How can a binder grip a surface that mixes positive charge with small greasy patches? On this target, a DUF86 domain-containing protein from an unclassified Zunongwangia, the site offers lysine, arginine and hydrophobic side chains on helices, along with a short proline-containing loop. Any polar group buried there gives up its water and needs a suitable partner in return. The binder is a nanobody (VHH). All structures and outcomes here are computed rather than measured, so they may be mistaken.

Target sequence, possibly one domain of the full protein: MKNSLGYIQDMLEHISYIKDFLFDVSEEELSKNKEKEFAIIRSFEVIGEAGKKVDKHLKLKYPGIPWRKMAGFRDILIHDYDRVITEILWITATKELPPLKAQLLQIIEDES

Starting nanobody: EVQLVESGGGLVQAGGSLRLSCVASGIILEGHQLAWYRQPPGNERDWVATIEDEDTGYADSVKGRFTVSRDNAKNTLYLQMNSLEPEDTATYYCWDNEEQIWGQGTLVTVSS

Modelled complex:
């Protein structure tokens, strides 16, 4: 059984993948590249799924992290895909992932 | 208008007790991850306690002395503080993680 730090490492890995996929890419370029969109969507699904598996006690210790928002985003991507548009993927990737990455790195440092 | 308003702070002798309240308007707190933080004079805000549904978490410095709770009917988050020490002197803030908002703070001063 993977422990919570392992799930947090999975989240960090996929945040890194999204950053790489969007390197030197504009929102307009993303909207014209279904291969990149699908890759980013898959990584968001992993981030949300791994986040759901983090132990409750750890989530309570780090209430600044949007645990439920990530799970909710993952659920939309899996079950309600027709509401997924490039703008949502872009905003989530460029505005929400950087502070999340910093918070996840802090958890690794604190709990290791 | 979404708003969190803390109250119940004041001056208390070491060893005493206080109960803080955080009343929400414009949002419903039930189901949200909610937290108390505190900011000692001249210092950064520190996490104190978290509640989500029936689950609670506490900073080591307050375990056994502080209890976080919620009354969904009153849309209010509480912090019961017992066995207060001068080191507990701080401005106490409530935090709603889903809405990503702070209250205005309530000052607690613990004198020796």
């Amino acid at each position: 059984m993977k422990n919570s730090l392992g799930y947090i490492q999975d989240m960090l890995e996929h945040i890194s993948y999204i950053k790489d996929f969007l390197f030197d890419v504009s929102e307009e370029e993303l909207s014209k590249n279904k291969e990149k969109e699908f890759a980013i969507i898959r990584s968001f699904e992993v981030i949300g799924e791994a986040g759901k598996k983090v132990d409750k006690h750890l989530k309570l210790k780090y209430p600044g992290i949007p645990w439920r928002k990530m799970a909710g985003f993952r659920d939309i991507l899996i079950h309600d895909y027709d509401r997924v548009i490039t703008e949502i993927l872009w905003i989530t990737a460029t505005k929400e992932l950087p502070p999340l990455k910093a918070q996840l790195l802090q958890i690794i440092e604190d709990e290791s | 208008e979404v708003q969190l308003v803390e109250s119940g702070g004041g001056l208390v002798q070491a060893g005493g007790s206080l109960r803080l309240s955080c009343v929400a308007s414009g949002i419903i707190l039930e189901g949200h991850q909610l937290a108390w933080y505190r900011q000692p004079p001249g210092n950064e805000r520190d996490w104190v306690a978290t509640i989500e549904d029936e689950d609670t978490g506490y900073a080591d410095s307050v375990k056994g002395r502080f209890t976080v709770s919620r009354d969904n009917a009153k849309n209010t988050l509480y912090l019961q503080m017992n066995s207060l020490e001068p080191e507990d002197t701080a401005t106490y803030y409530c935090w709603d993680n889903e809405e990503q908002i702070w209250g205005q703070g309530t000052l607690v001063t613990v004198s020796s």

Numbering runs sequentially along each chain and follows no antibody scheme. Each design is built on the running best and compared with it.

The first design makes the substitution N97D in CDR3. The binder's Asn97 hydrogen-bonds to the backbone of target Pro63 and Ile65, and rests against Pro63. What is the verdict on N97D?

Result: Strongly detrimental to predicted binding. The design has no reliable bound pose, so its new contacts cannot be read. Aspartate has nearly the shape of asparagine, but it cannot donate hydrogen bonds, and it probably brings a negative charge up against the loop's backbone carbonyls.

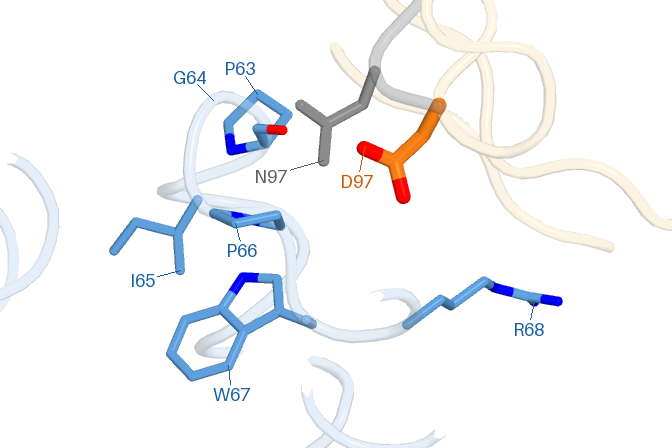
N97D beside target residues Pro63 to Arg68, with the old side chain in gray, the new one in orange and the target in blue. These views use one predicted model apiece and draw its polar contacts as dashes; a bond that most other predictions lack is treated as absent in the text.

A35F replaces a methyl group in CDR1 with an aromatic side chain. The binder's Ala35 sits against target Pro63. Does A35F give the target a stronger predicted partner than the running best?

Result: No, a much weaker one, and no convincing complex emerges. Aromatic rings often pack well on proline, but alanine already reaches this one, so there is probably no room for a ring.

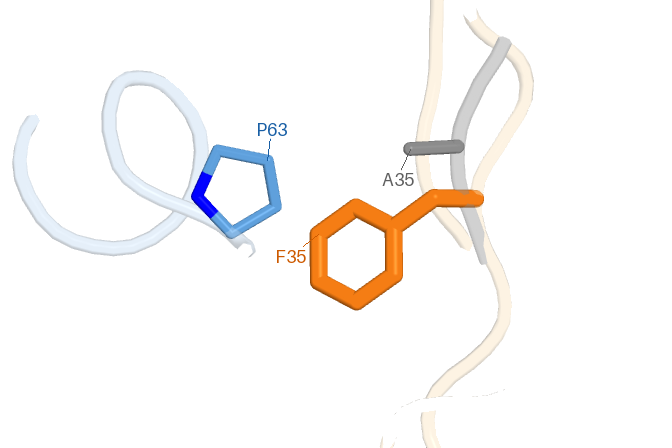
A35F shown with target Pro63.

Also in CDR1, Gln33 hydrogen-bonds to the backbone of target Lys59 and leans on Pro63. Q33Y puts a tyrosine in its place. Does Q33Y favour or disfavour binding in the model?

Result: It strongly disfavours binding, leaving the pose uncertain. A broad, rigid ring may be unable to follow the path that the slender glutamine takes.

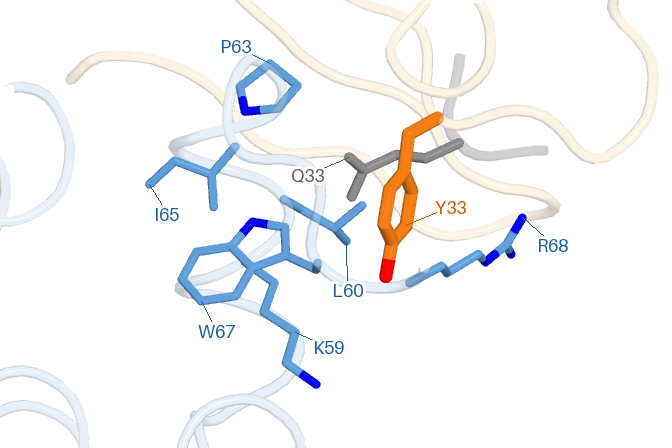
Q33Y among target Lys59, Leu60, Pro63, Ile65, Trp67 and Arg68.

N97I returns to the binder's Asn97, which touches target Pro63 and bonds to the backbone of Pro63 and Ile65, and makes it hydrophobic. Is N97I a predicted upgrade over the running best?

Result: No, it is a downgrade, though less severe than N97D. Again no pose can be trusted. Isoleucine avoids the negative charge but, like aspartate, has no side-chain donor, which suggests that the loop needs the hydrogen bonds of the amide.

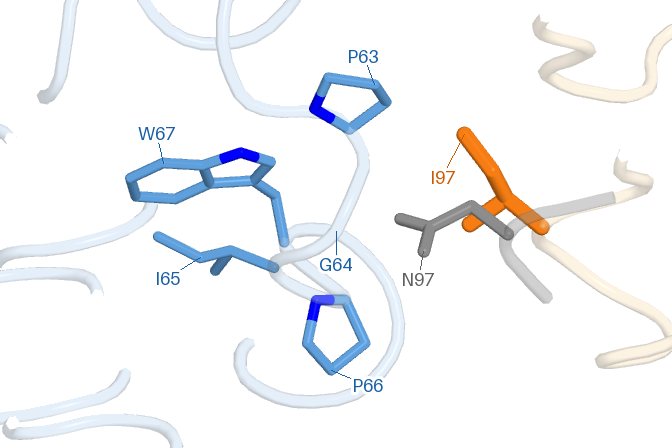
N97I next to the target stretch from Pro63 to Trp67.

E54G removes an acidic side chain from CDR2. The binder's Glu54 has no consistent contact with the target. Is E54G bad news for predicted binding?

Result: No, it is good news: predicted binding rises, and E54G joins the running best. Gly54 makes no lasting contact either, so direct contacts do not explain the gain. Glycine may let CDR2 settle more comfortably, or it may relieve repulsion among the acidic residues crowded in that loop.

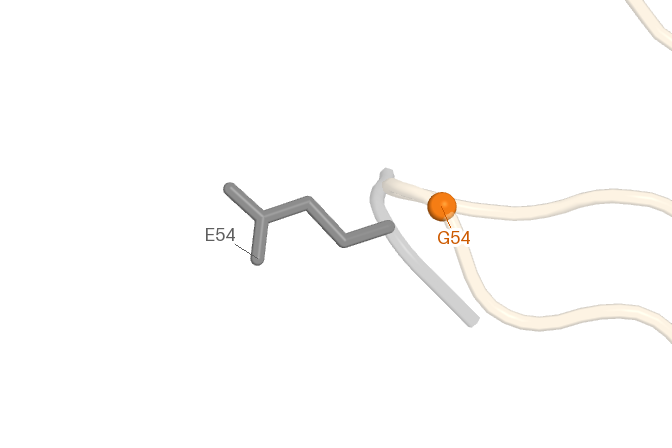
E54G, with no target residue near enough to be drawn.

G31F adds a large side chain to CDR1, where the binder's Gly31 uses its backbone to hydrogen-bond to target Arg68. What is the verdict on G31F?

Result: Highly detrimental in the prediction, with no dependable pose. Phenylalanine may crowd this edge of the interface or disturb the backbone shape behind the hydrogen bond, but without a pose neither can be confirmed.

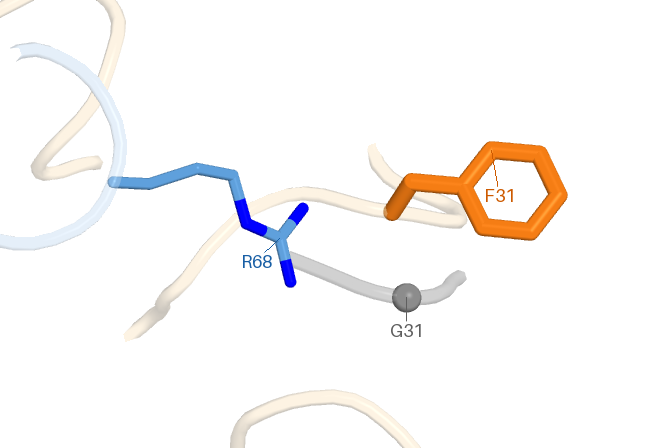
G31F shown with target Arg68.

In the running best, Glu52 of CDR2 lies against target Lys56 and forms a salt bridge with Arg68. E52L swaps the acid for a hydrocarbon of similar size. Does E52L give the target a stronger predicted partner?

Result: No, a roughly equivalent one, and Glu52 stays. Leu52 loses both contacts and only grazes target Leu60. The salt bridge may be worth little once the cost of pulling water off its charges is paid.

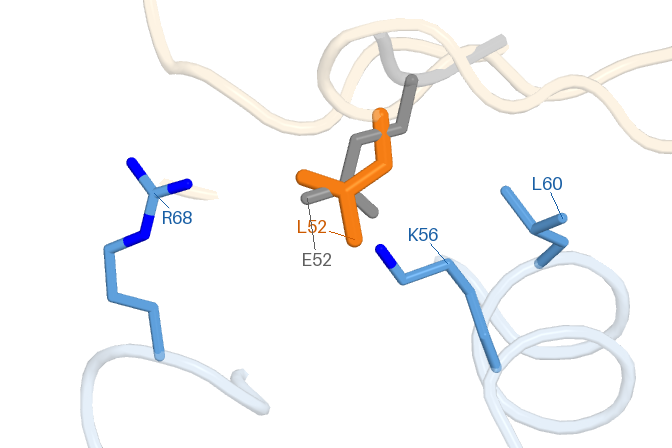
E52L with target Lys56, Leu60 and Arg68.

E98D shortens an acidic side chain in CDR3 by one methylene. The binder's Glu98 both packs against target Arg68 and forms a salt bridge with it. Does E98D favour or disfavour modelled binding?

Result: It disfavours binding. Asp98 keeps the salt bridge but no longer packs against the arginine. The extra length of glutamate seems to matter, letting it lie along its partner while the charges meet.

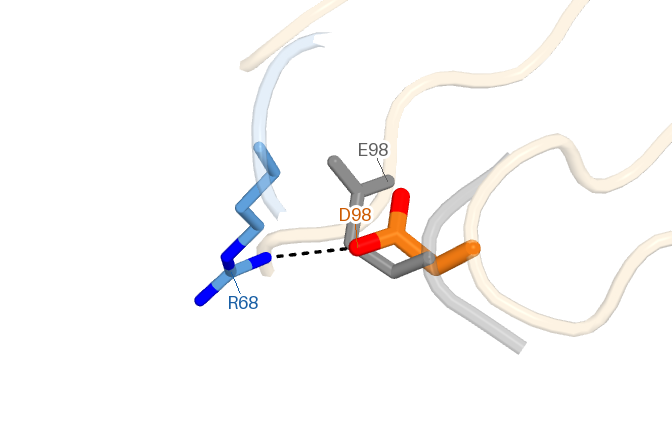
E98D beside target Arg68.

Asp55 of CDR2 now rests on target Lys56 and pairs with its charge. D55V substitutes a small, branched hydrophobic residue. Is D55V an upgrade for predicted binding?

Result: No, it is a large downgrade, and the model finds no credible pose. Valine cannot pair with the lysine, and its branching next to the backbone may also suit this loop poorly.

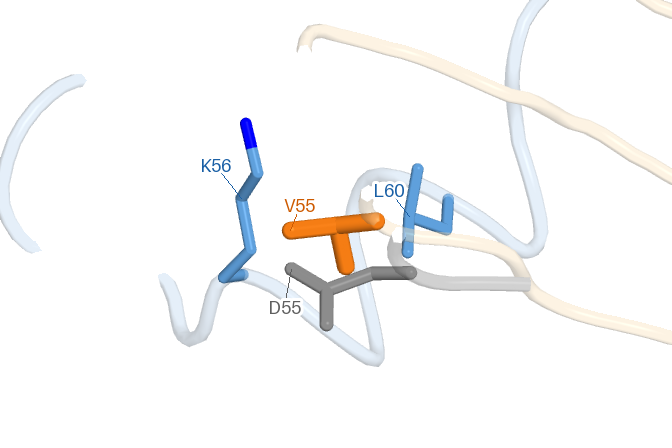
D55V near target Lys56 and Leu60.

The binder's Trp95, in CDR3, hydrogen-bonds to the backbone of target Pro63. W95R exchanges it for another large hydrogen-bond donor. Is W95R bad news for predicted binding?

Result: Yes, predicted binding suffers badly, and the pose is unresolved. Arginine probably cannot replace a flat ring that holds its donor in place, and it adds positive charge opposite an already basic site.

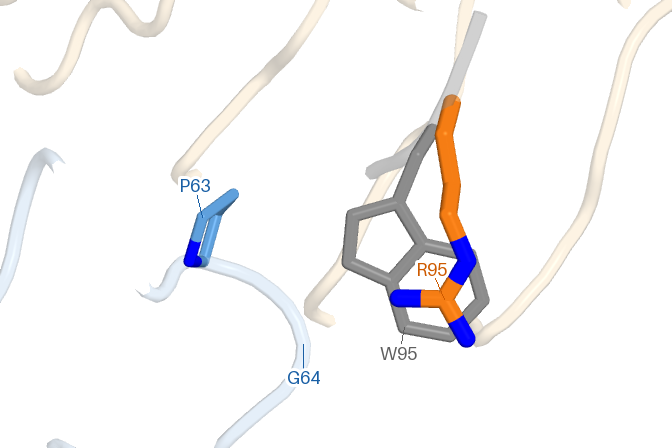
W95R with target Pro63 and Gly64.

D55Y tries an aromatic residue in place of the binder's Asp55, the packing and salt-bridge partner of target Lys56. What is the verdict on D55Y?

Result: Detrimental to predicted binding, though less so than valine. Tyr55 still packs on Lys56, but the salt bridge is gone, as are those from the binder's Glu52 and Glu98 to target Arg68. Both replacements remove the acid, so Asp55 may help align the binder across the charged part of the site.

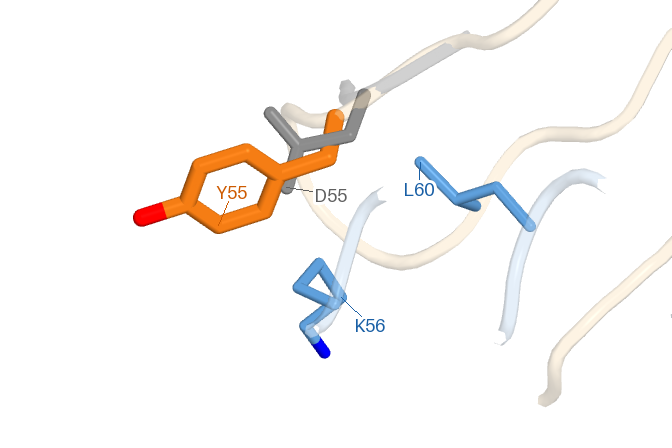
D55Y alongside target Lys56 and Leu60.

G57L gives a side chain to Gly57 of the binder's CDR2, which only brushes target Leu60. Does G57L give the target a stronger predicted partner than the running best?

Result: Yes, a stronger partner, and G57L is carried forward with E54G. Leu57 packs on the target's His57, Leu60 and Lys61, while the binder's Trp95 gains contact with target Gly64. Leucine probably fills an empty space over the helix, covering hydrophobic surface that includes the hydrocarbon stem of the lysine.

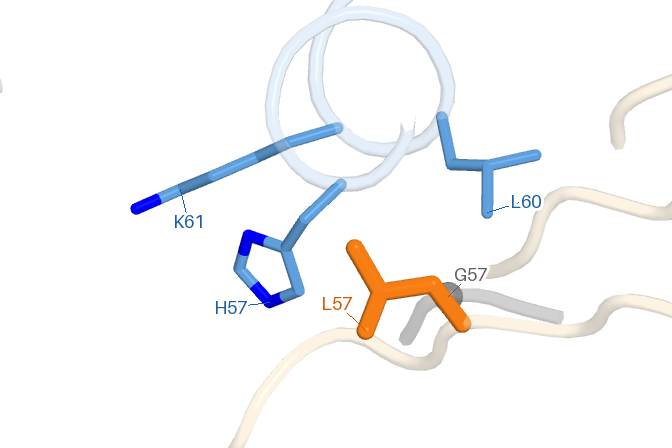
G57L with target His57, Leu60 and Lys61.

N97D is now made with Gly54 and Leu57 in place. The binder's Asn97 still touches target Pro63 and bonds to the backbone of Pro63 and Ile65. In this setting, does N97D favour or disfavour predicted binding?

Result: It strongly disfavours binding, once more without a trustworthy pose. Better packing in CDR2 apparently cannot make up for a missing donor at the target loop.

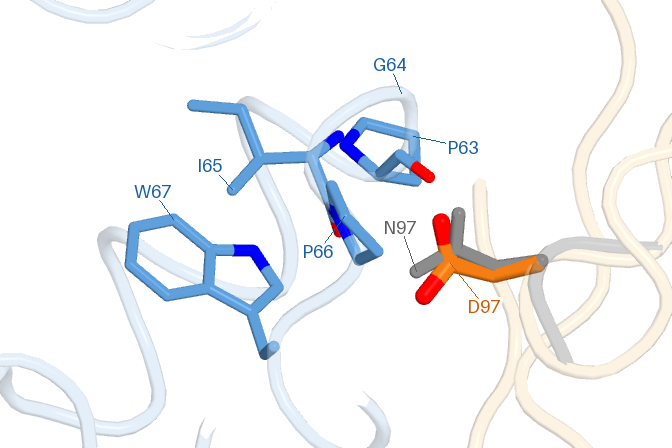
N97D laid onto the earlier design's pose, beside target residues Pro63 to Trp67.

D55V is also made on this running best, where the binder's Asp55 retains its packing and salt bridge with target Lys56. Is D55V a predicted upgrade here?

Result: No, it is a steep downgrade. This time there is a pose to inspect, in which Val55 packs on target Leu60 and has lost Lys56. The new hydrophobic contact seems a poor exchange for the charge pair.

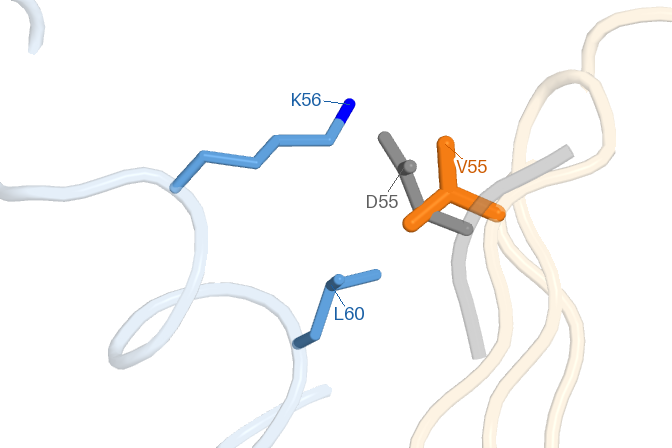
D55V shown with target Lys56 and Leu60.

Q33M puts methionine at the binder's Gln33, which hydrogen-bonds to the backbone of target Lys59 and touches Pro63. Is Q33M bad news for predicted binding?

Result: No, predicted binding improves, and Q33M joins the running best. Met33 gives up the hydrogen bond but packs on target Lys59, Leu60, Pro63 and Trp67. Elsewhere, the binder's Glu52 gains a salt bridge with target Lys56, and its Gln100 meets target Pro66. Taken with Q33Y, this suggests a hydrophobic recess that admits a flexible, unbranched chain more readily than a ring.

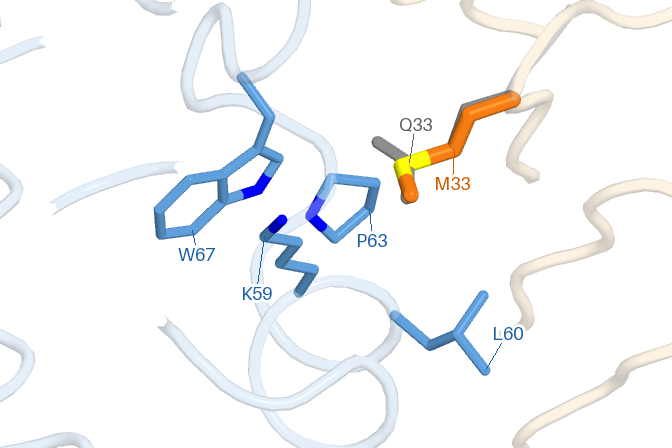
Q33M among target Lys59, Leu60, Pro63 and Trp67.

With Met33 added, the binder's Asn97 continues to hydrogen-bond to the backbone of target Pro63 and Ile65. What is the verdict on N97D in this background?

Result: Strongly detrimental to predicted binding. Asp97 touches Pro63 but makes neither hydrogen bond. The binder's Tyr37 also loses its bond to the backbone of target Gly64, and its Thr50 loses contact with Pro63. A mismatch at this one position appears to loosen the wider grip on the loop.

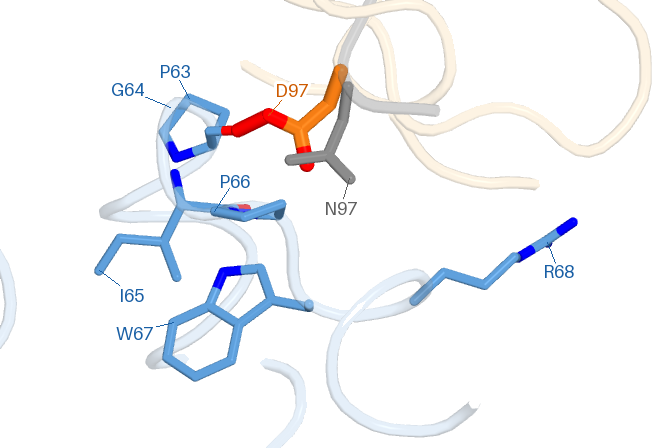
N97D next to the target stretch from Pro63 to Arg68.

G31H places histidine at the binder's Gly31, which by now makes only glancing contact with target Arg68. Does G31H give the target a stronger predicted partner?

Result: No, about an equivalent one, so Gly31 stays. His31 likewise just skims Arg68. The contrast with G31F could reflect histidine's greater polarity, or the fact that position 31 no longer has a hydrogen bond to lose. Because both residue and background differ, the cause remains open.

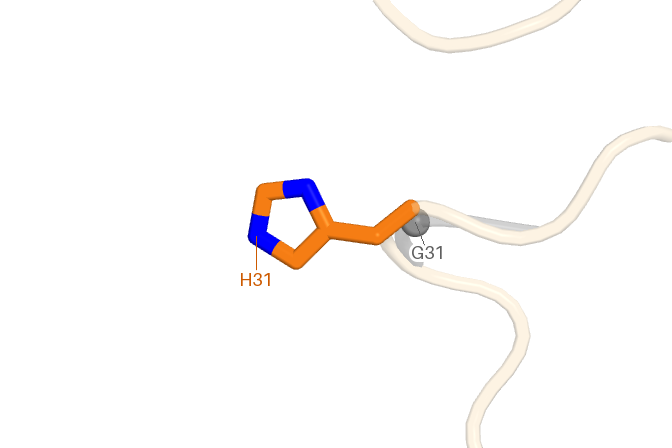
G31H, with no target residue within drawing range.

The best design overall carries Q33M/E54G/G57L. It is predicted to bind far better than the starting nanobody, and its interface is modelled with confidence.

Final nanobody: EVQLVESGGGLVQAGGSLRLSCVASGIILEGHMLAWYRQPPGNERDWVATIEDGDTLYADSVKGRFTVSRDNAKNTLYLQMNSLEPEDTATYYCWDNEEQIWGQGTLVTVSS

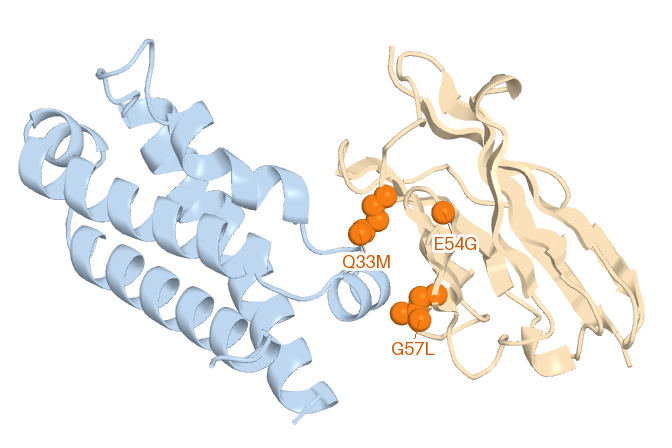
The whole final complex, with the target in pale blue, the binder in pale orange and the side chains that differ from the start as orange spheres.

The predictions favour a binder that surrounds target Pro63 and satisfies the backbone of its loop. On the binder, that means a small Ala35, a ring at Trp95 and, most consistently, the neutral amide of Asn97. The binder's Tyr37, Trp47 and Thr50 complete this grip, though none is varied here.

Next to the loop, the models prefer hydrophobic side chains that fit the available space: a flexible Met33 reaching toward target Trp67, and Leu57 over target Leu60. At the charged edge they favour the binder's Asp55 for target Lys56 and the full length of its Glu98 for target Arg68. Binder position 52 tolerates leucine, position 31 accepts histidine in the improved background, and position 54 does better as glycine without touching the target. The changes the predictions advise against, all on the binder, are tyrosine at 33, phenylalanine at 31 or 35, arginine at 95, removing the acid at 55, shortening the acid at 98 and losing the hydrogen-bond donor at 97.